# Reading a Nanobody Interface with a CheY-like Protein

The starting design is a 117-residue nanobody that rests all three CDR loops on a CheY-like chemotaxis protein from Rufibacter.

Target sequence: MRKLESILLVDDDPTSLFIAKNIVKRHQVAERIFAAHSGVEAIQLLRSACGKGQDSIICPTLVMVDVRMPDMDGFQFVEAMRALTAPIVPVVAMLSSHDYDRDKKKAKHLGIEAFLQKPLTGESFREFLLSAGLTSGIK

Starting nanobody: EVQLVESGGGLVQPGGSLRLSCAASGGTFSIYQMGWFRQAPGKEREFVAAIDRRSGSAAYADSVKGRFTISADNSKNTAYLQMNSLKPEDTAVYYCAKLLGRRPHDWGQGTLVTVSS

Numbering is sequential along each chain, not an antibody scheme. CDR1 and CDR2 meet the target around Pro87–Val89 and Gly111–Glu113, while CDR3 reaches its Val91, Leu134 and amino terminus. All structures and binding outcomes here are computer predictions, not measurements. Each variant makes swaps in the incumbent, the best design so far.

## R54E + G101R

Binder Arg54 forms a salt bridge with target Glu113, while binder Gly101 grazes target Thr61 and Val89. Would R54E + G101R leave the nanobody binding any differently?

Yes, far more weakly in the prediction, with no reliable pose. Charge repulsion or crowding could be responsible.

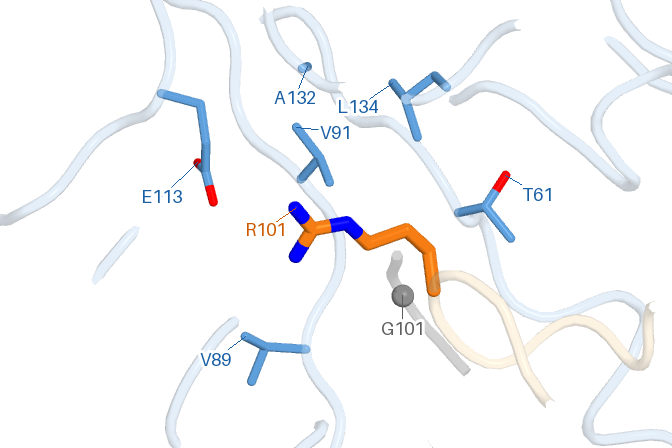
G101R is shown near target Thr61 and Val89, with the old residue gray, the new orange and the target's residues blue. The close-ups each come from a single predicted structure, whose polar contacts are dashed; the description keeps to bonds found in a majority of the models.

## I51D

Binder Ile51 only brushes target Ile88. Can I51D be regarded as beneficial?

No, it is predicted to be highly detrimental, and no dependable pose emerges. This position usually faces a nanobody's core, so a charge may unsettle CDR2.

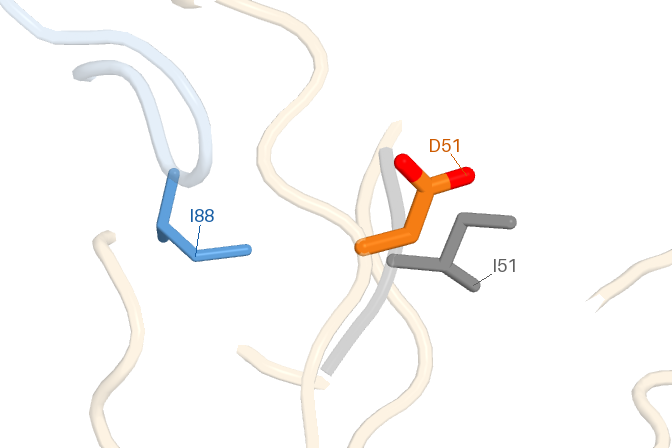
I51D is laid onto the earlier pose beside target Ile88.

## G101S + H105V

Binder Gly101 makes little contact, while His105 touches target Met1 and hydrogen-bonds to the target's Gly133 backbone. Is the nanobody a worse binder after G101S + H105V?

No, it is predicted to bind better, and both swaps carry forward. Ser101 meets target Thr61 and hydrogen-bonds to the target's Val89 backbone, while Val105 keeps only the Met1 contact. The new bond may help, though neither swap is tested alone.

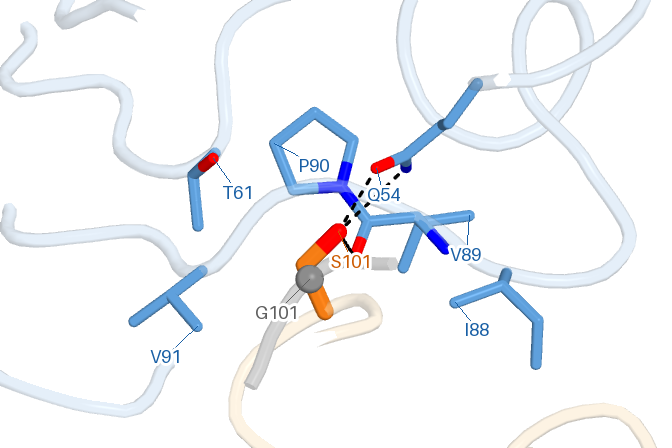
G101S appears with target Thr61 and Val89.

## Q33T

Binder Gln33 hydrogen-bonds to the backbone of target Val89. How would Q33T change engagement?

It strengthens predicted engagement and joins the incumbent. Thr33 trades that bond for contact with target Ile88, whose greasy side chain plausibly suits threonine's methyl group.

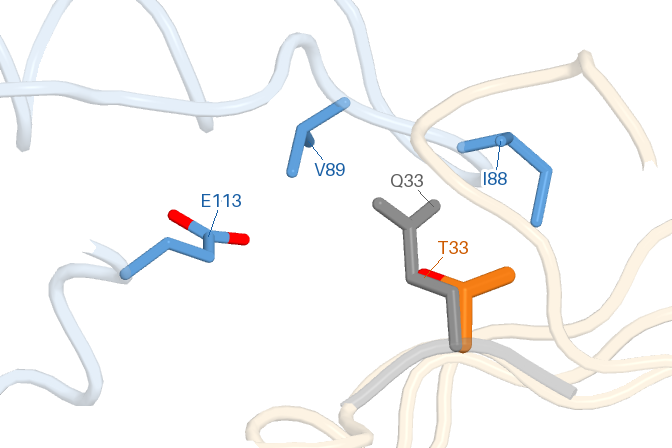
Q33T is drawn beside target Ile88 and Val89.

## F29G + L100V

Binder Phe29 lies against target Glu113, Phe128, Ser131 and Ala132, and binder Leu100 against target Val91, Ala132 and Leu134. Does F29G + L100V reduce affinity?

Yes, predicted affinity falls sharply. Gly29 merely grazes Ser131, and Val100 loses Ala132. Smaller side chains probably leave this largely nonpolar patch underfilled.

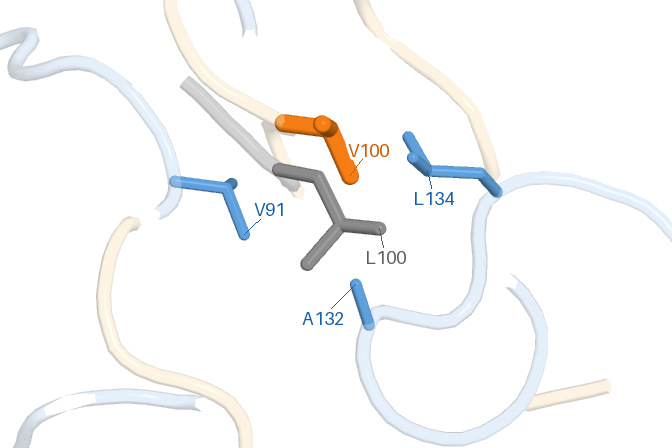
L100V faces target Val91, Ala132 and Leu134.

## I51L + R54Y

Binder Ile51 skims target Ile88, while binder Arg54 engages target Arg82, Gly111 and Glu113. Would I51L + R54Y make binding any different?

Yes, it is predicted to be much weaker, without a trustworthy pose. Tyrosine cannot replace arginine's salt bridge, although Leu51 may also contribute.

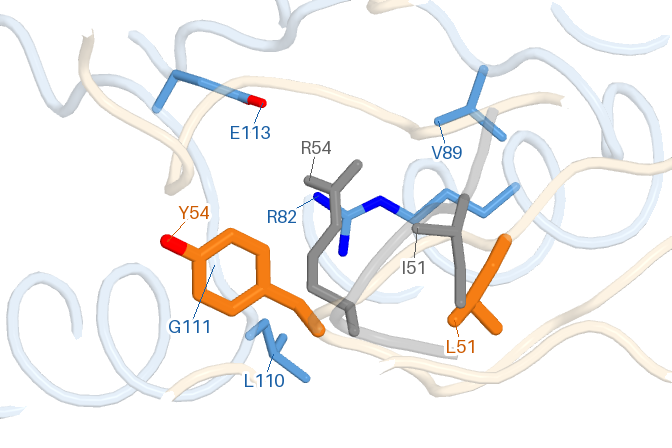
R54Y and I51L appear with target Arg82, Gly111 and Glu113.

## F29Y + S57D

Binder Phe29 spans the patch around target Phe128, and binder Ser57 touches target Pro87. Can F29Y + S57D be considered beneficial?

No, it is predicted to be inconsequential, so the incumbent stays. Tyr29 keeps target Ser131 and Ala132 but loses Glu113 and Phe128, and Asp57 still meets Pro87. An aromatic ring may be enough at position 29.

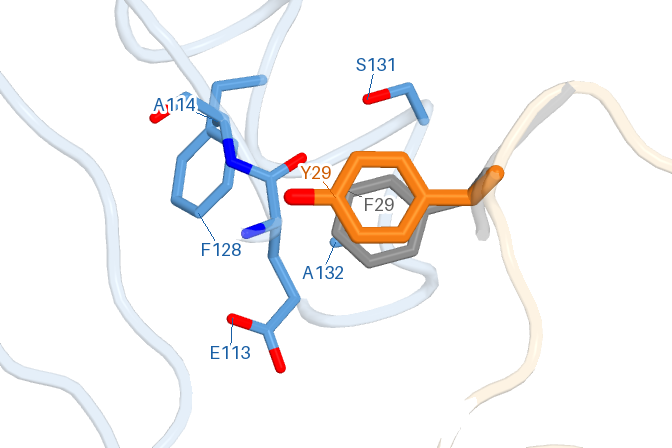
F29Y is shown with target Phe128, Ser131 and Ala132.

## F29I + I51P

Binder Phe29 covers target Phe128 and its neighbors, whereas binder Ile51 hardly reaches target Ile88. Is the nanobody a worse binder after F29I + I51P?

Yes, far worse by prediction, and its placement is uncertain. Ring loss, backbone distortion by proline, or both could explain this.

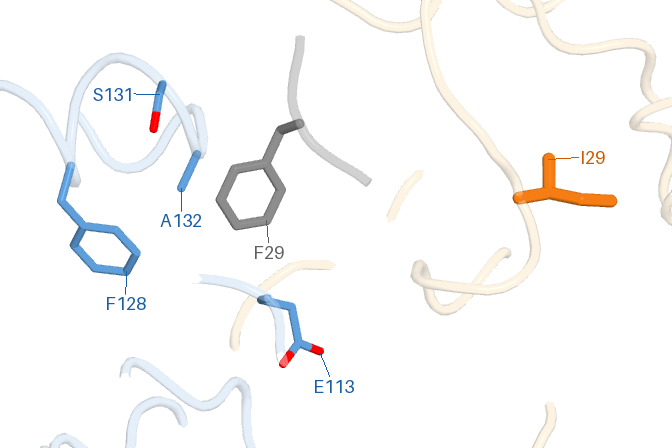
F29I is laid onto the earlier pose near target Glu113 and Phe128.

## R102K

Binder Arg102 touches target Ile88 and hydrogen-bonds to the target's Cys59 backbone. How would R102K change engagement?

It leaves predicted engagement about the same and is not kept. Lys102 retains Ile88 and forms a salt bridge with target Asp55, perhaps offsetting the lost bond.

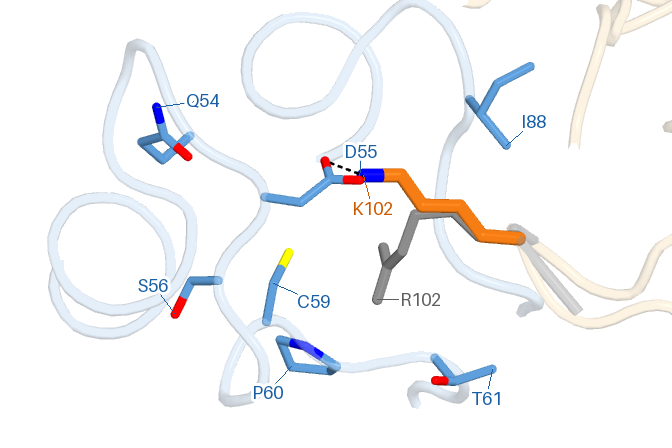
R102K appears among target Asp55, Cys59 and Ile88.

## I51V + A58L

Binder Ile51 and Ala58 just brush target Ile88 and Pro87, respectively. Does I51V + A58L reduce affinity?

Yes, computed affinity drops steeply, with no reliable pose. Such faint contacts do not explain the loss.

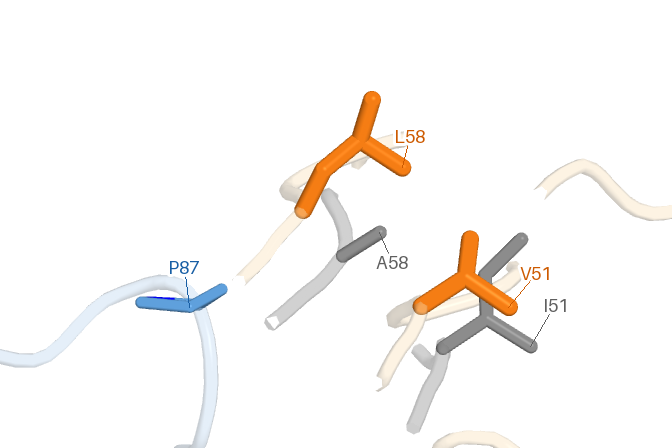
A58L and I51V are drawn with target Pro87.

## D52Y + S57A

Binder Asp52 skims target Pro87–Val89, and binder Ser57 rests on Pro87. Would D52Y + S57A alter binding?

Yes, it is predicted to weaken greatly. Tyr52 gains contacts, including a hydrogen bond to target Arg82, and Ala57 meets target Ala86. However, binder Phe29 loses target Phe128 and Ser131, and binder Tyr32 loses target Glu113. Added bulk may lever CDR1 away.

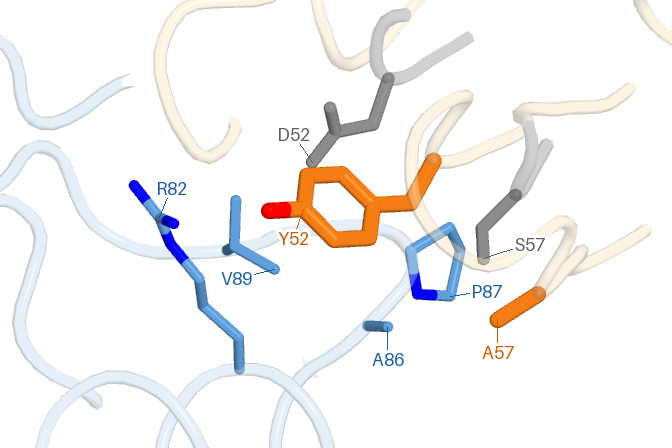
D52Y and S57A appear with target Arg82, Ala86 and Pro87.

## S101L

Binder Ser101 nestles against target Thr61 and Pro90 and bonds to the Val89 backbone. Can S101L be regarded as beneficial?

No, it is predicted to be severely detrimental, leaving the pose unresolved. Leucine lacks serine's hydroxyl and is probably too large here.

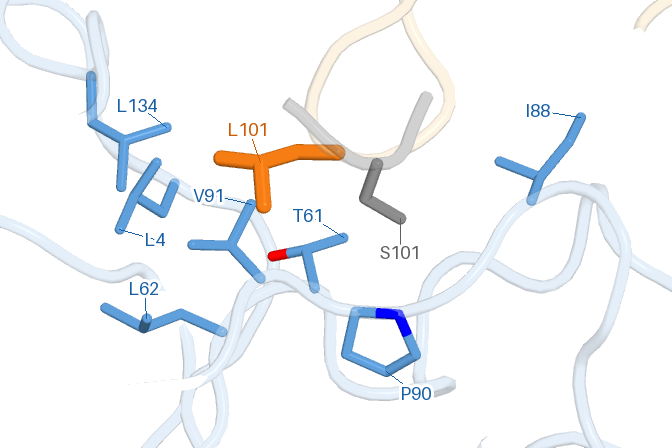
S101L is shown among target Thr61, Pro90 and Val91.

## D52F + S101G

Binder Asp52 lightly touches target Pro87–Val89, while binder Ser101 bonds to the Val89 backbone. Is the nanobody a worse binder after D52F + S101G?

Yes, it is expected to bind far worse. Phe52 presses on target Arg82, Ala86, Pro87 and Val89, but the pose shifts. Gly101 lacks serine's bond, and binder Arg54 loses its bond to target Gly111. The new ring may displace more useful contacts.

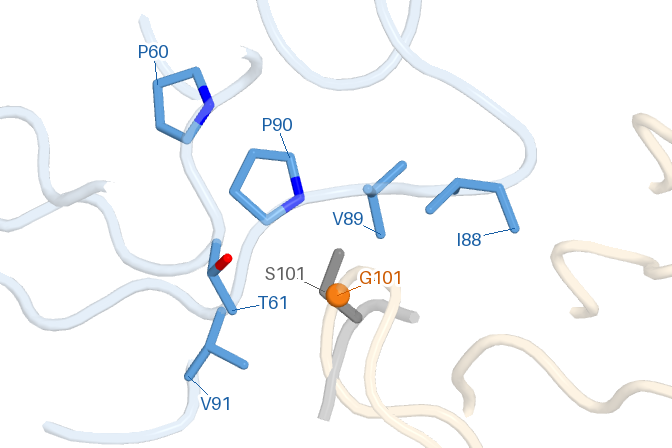
S101G appears beside target Thr61, Val89 and Pro90.

## Y32Q

Binder Tyr32 lies against target Gly111 and Glu113. How would Y32Q change engagement?

It greatly weakens predicted engagement, and no dependable pose remains. Flexible glutamine probably cannot replace the ring's broad face.

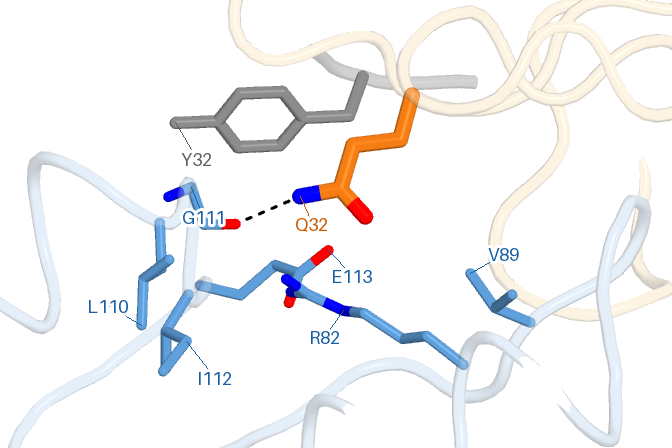
Y32Q is drawn near target Gly111 and Glu113.

## S57M + R103L

Binder Ser57 touches target Pro87. Binder Arg103 contacts target Arg2 and Leu4 and hydrogen-bonds to the target's Arg2 and Lys3 backbone. Does S57M + R103L reduce affinity?

No, it raises predicted affinity, and both swaps are kept. Met57 covers target Ala86 and Pro87, Leu103 makes only glancing contacts, and binder Val105 gains a backbone hydrogen bond to target Arg2. Better nonpolar packing or less repulsion near the target's basic amino terminus could account for the gain.

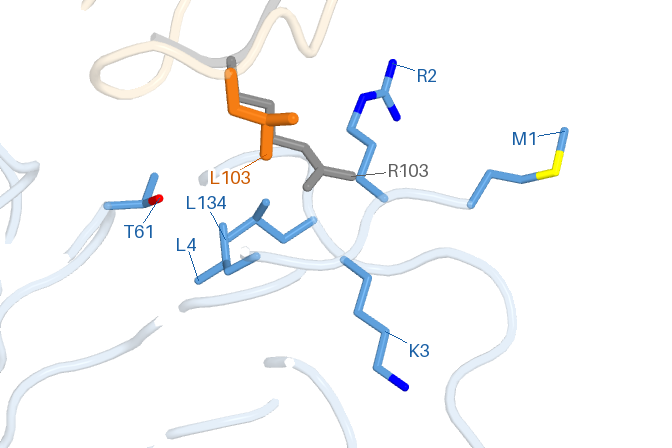
R103L appears with target Arg2, Lys3 and Leu4.

## Y32H

Binder Tyr32 still covers target Gly111 and Glu113. Would Y32H leave the nanobody binding any differently?

Yes, far more weakly as modelled. His32 keeps Glu113 but loses Gly111, and binder Val105 loses its bond to target Arg2. As with glutamine, the replacement seems unable to match tyrosine's larger ring.

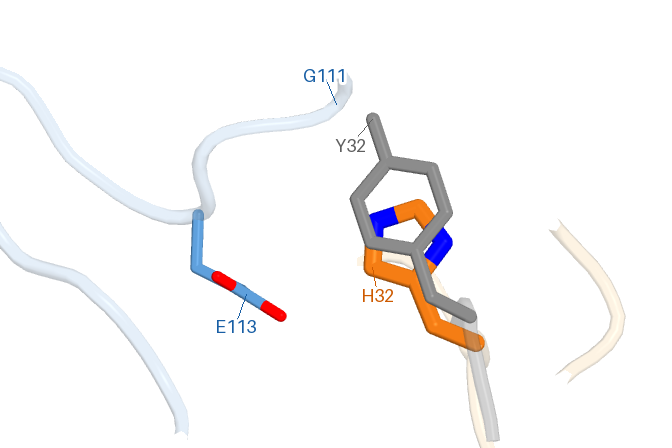
Y32H faces target Gly111 and Glu113.

## F29R + D106W

Binder Phe29 occupies the patch around target Phe128, while binder Asp106 scarcely reaches target Arg2. Can F29R + D106W be considered beneficial?

No, it is predicted to be very detrimental, with no credible placement. Arginine may suit that patch poorly, though tryptophan's share is unknown.

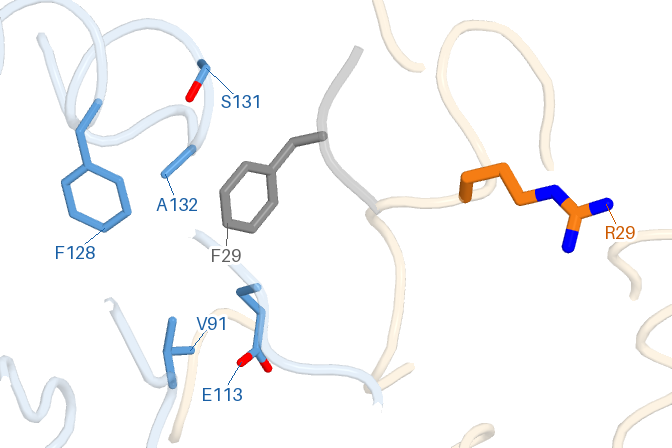
F29R is laid onto the earlier pose near target Phe128 and Ala132.

## L100I + L103M

Binder Leu100 contacts target Val91, Ala132 and Leu134, while binder Leu103 grazes target Arg2 and Leu4. Is the nanobody a worse binder after L100I + L103M?

Yes, it is predicted to bind worse. Ile100 keeps the same partners and Met103 settles against Arg2 and Leu4, but binder Ser101 loses target Pro90. Isoleucine's branching may nudge the loop, though the contacts give no clear explanation.

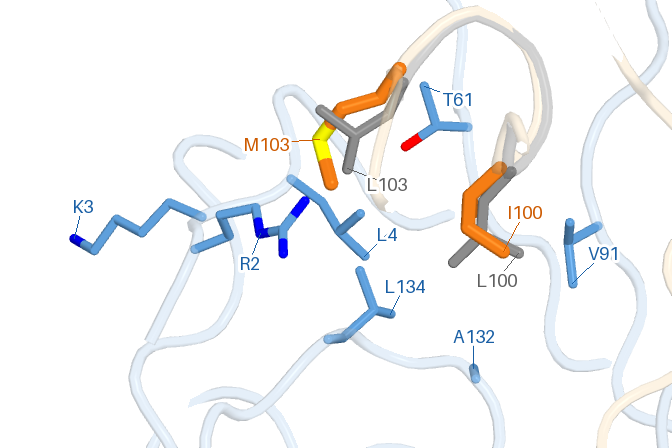
L100I and L103M appear with target Arg2, Leu4, Val91 and Leu134.

## What this target wants from a binder

The best design carries Q33T + S57M + G101S + R103L + H105V. It is predicted to bind far better than the start, with a confidently modelled interface.

Final nanobody: EVQLVESGGGLVQPGGSLRLSCAASGGTFSIYTMGWFRQAPGKEREFVAAIDRRSGMAAYADSVKGRFTISADNSKNTAYLQMNSLKPEDTAVYYCAKLLSRLPVDWGQGTLVTVSS

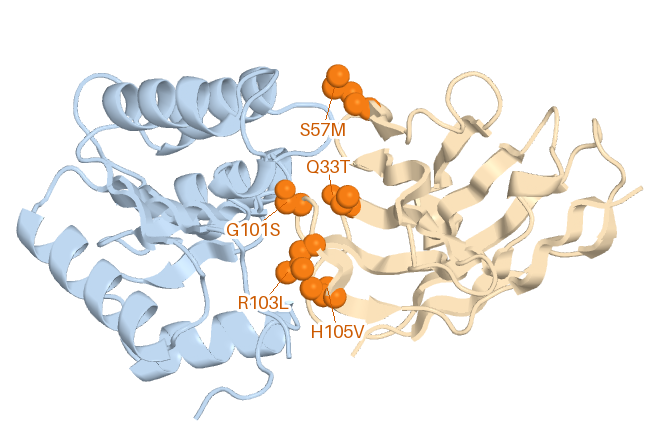
The final complex shows the target in pale blue, the binder in pale orange and the changed side chains as orange spheres.

The predictions favor large aromatic rings in CDR1: Tyr32 against target Gly111 and Glu113, and phenylalanine, or perhaps tyrosine, at binder position 29 against target Ser131 and Ala132. They also favor keeping binder Arg54 paired with target Glu113, and binder Leu100 on target Val91, Ala132 and Leu134, although both change only in paired swaps.

Along the target's Ala86–Pro90 stretch, the preferred binder offers compact Thr33, nonpolar Met57 and small, hydrogen-bonding Ser101. Either arginine or lysine serves at binder position 102, while uncharged Leu103 and Val105 accompany predicted gains near the target's amino terminus.

The predictions argue against bulk at binder positions 52 and 101, against smaller or nonaromatic residues at 29 and 32, and against disturbing Ile51, which may support CDR2 despite scarcely meeting the target. Extra contacts appear to be a poor bargain when they dislodge established ones.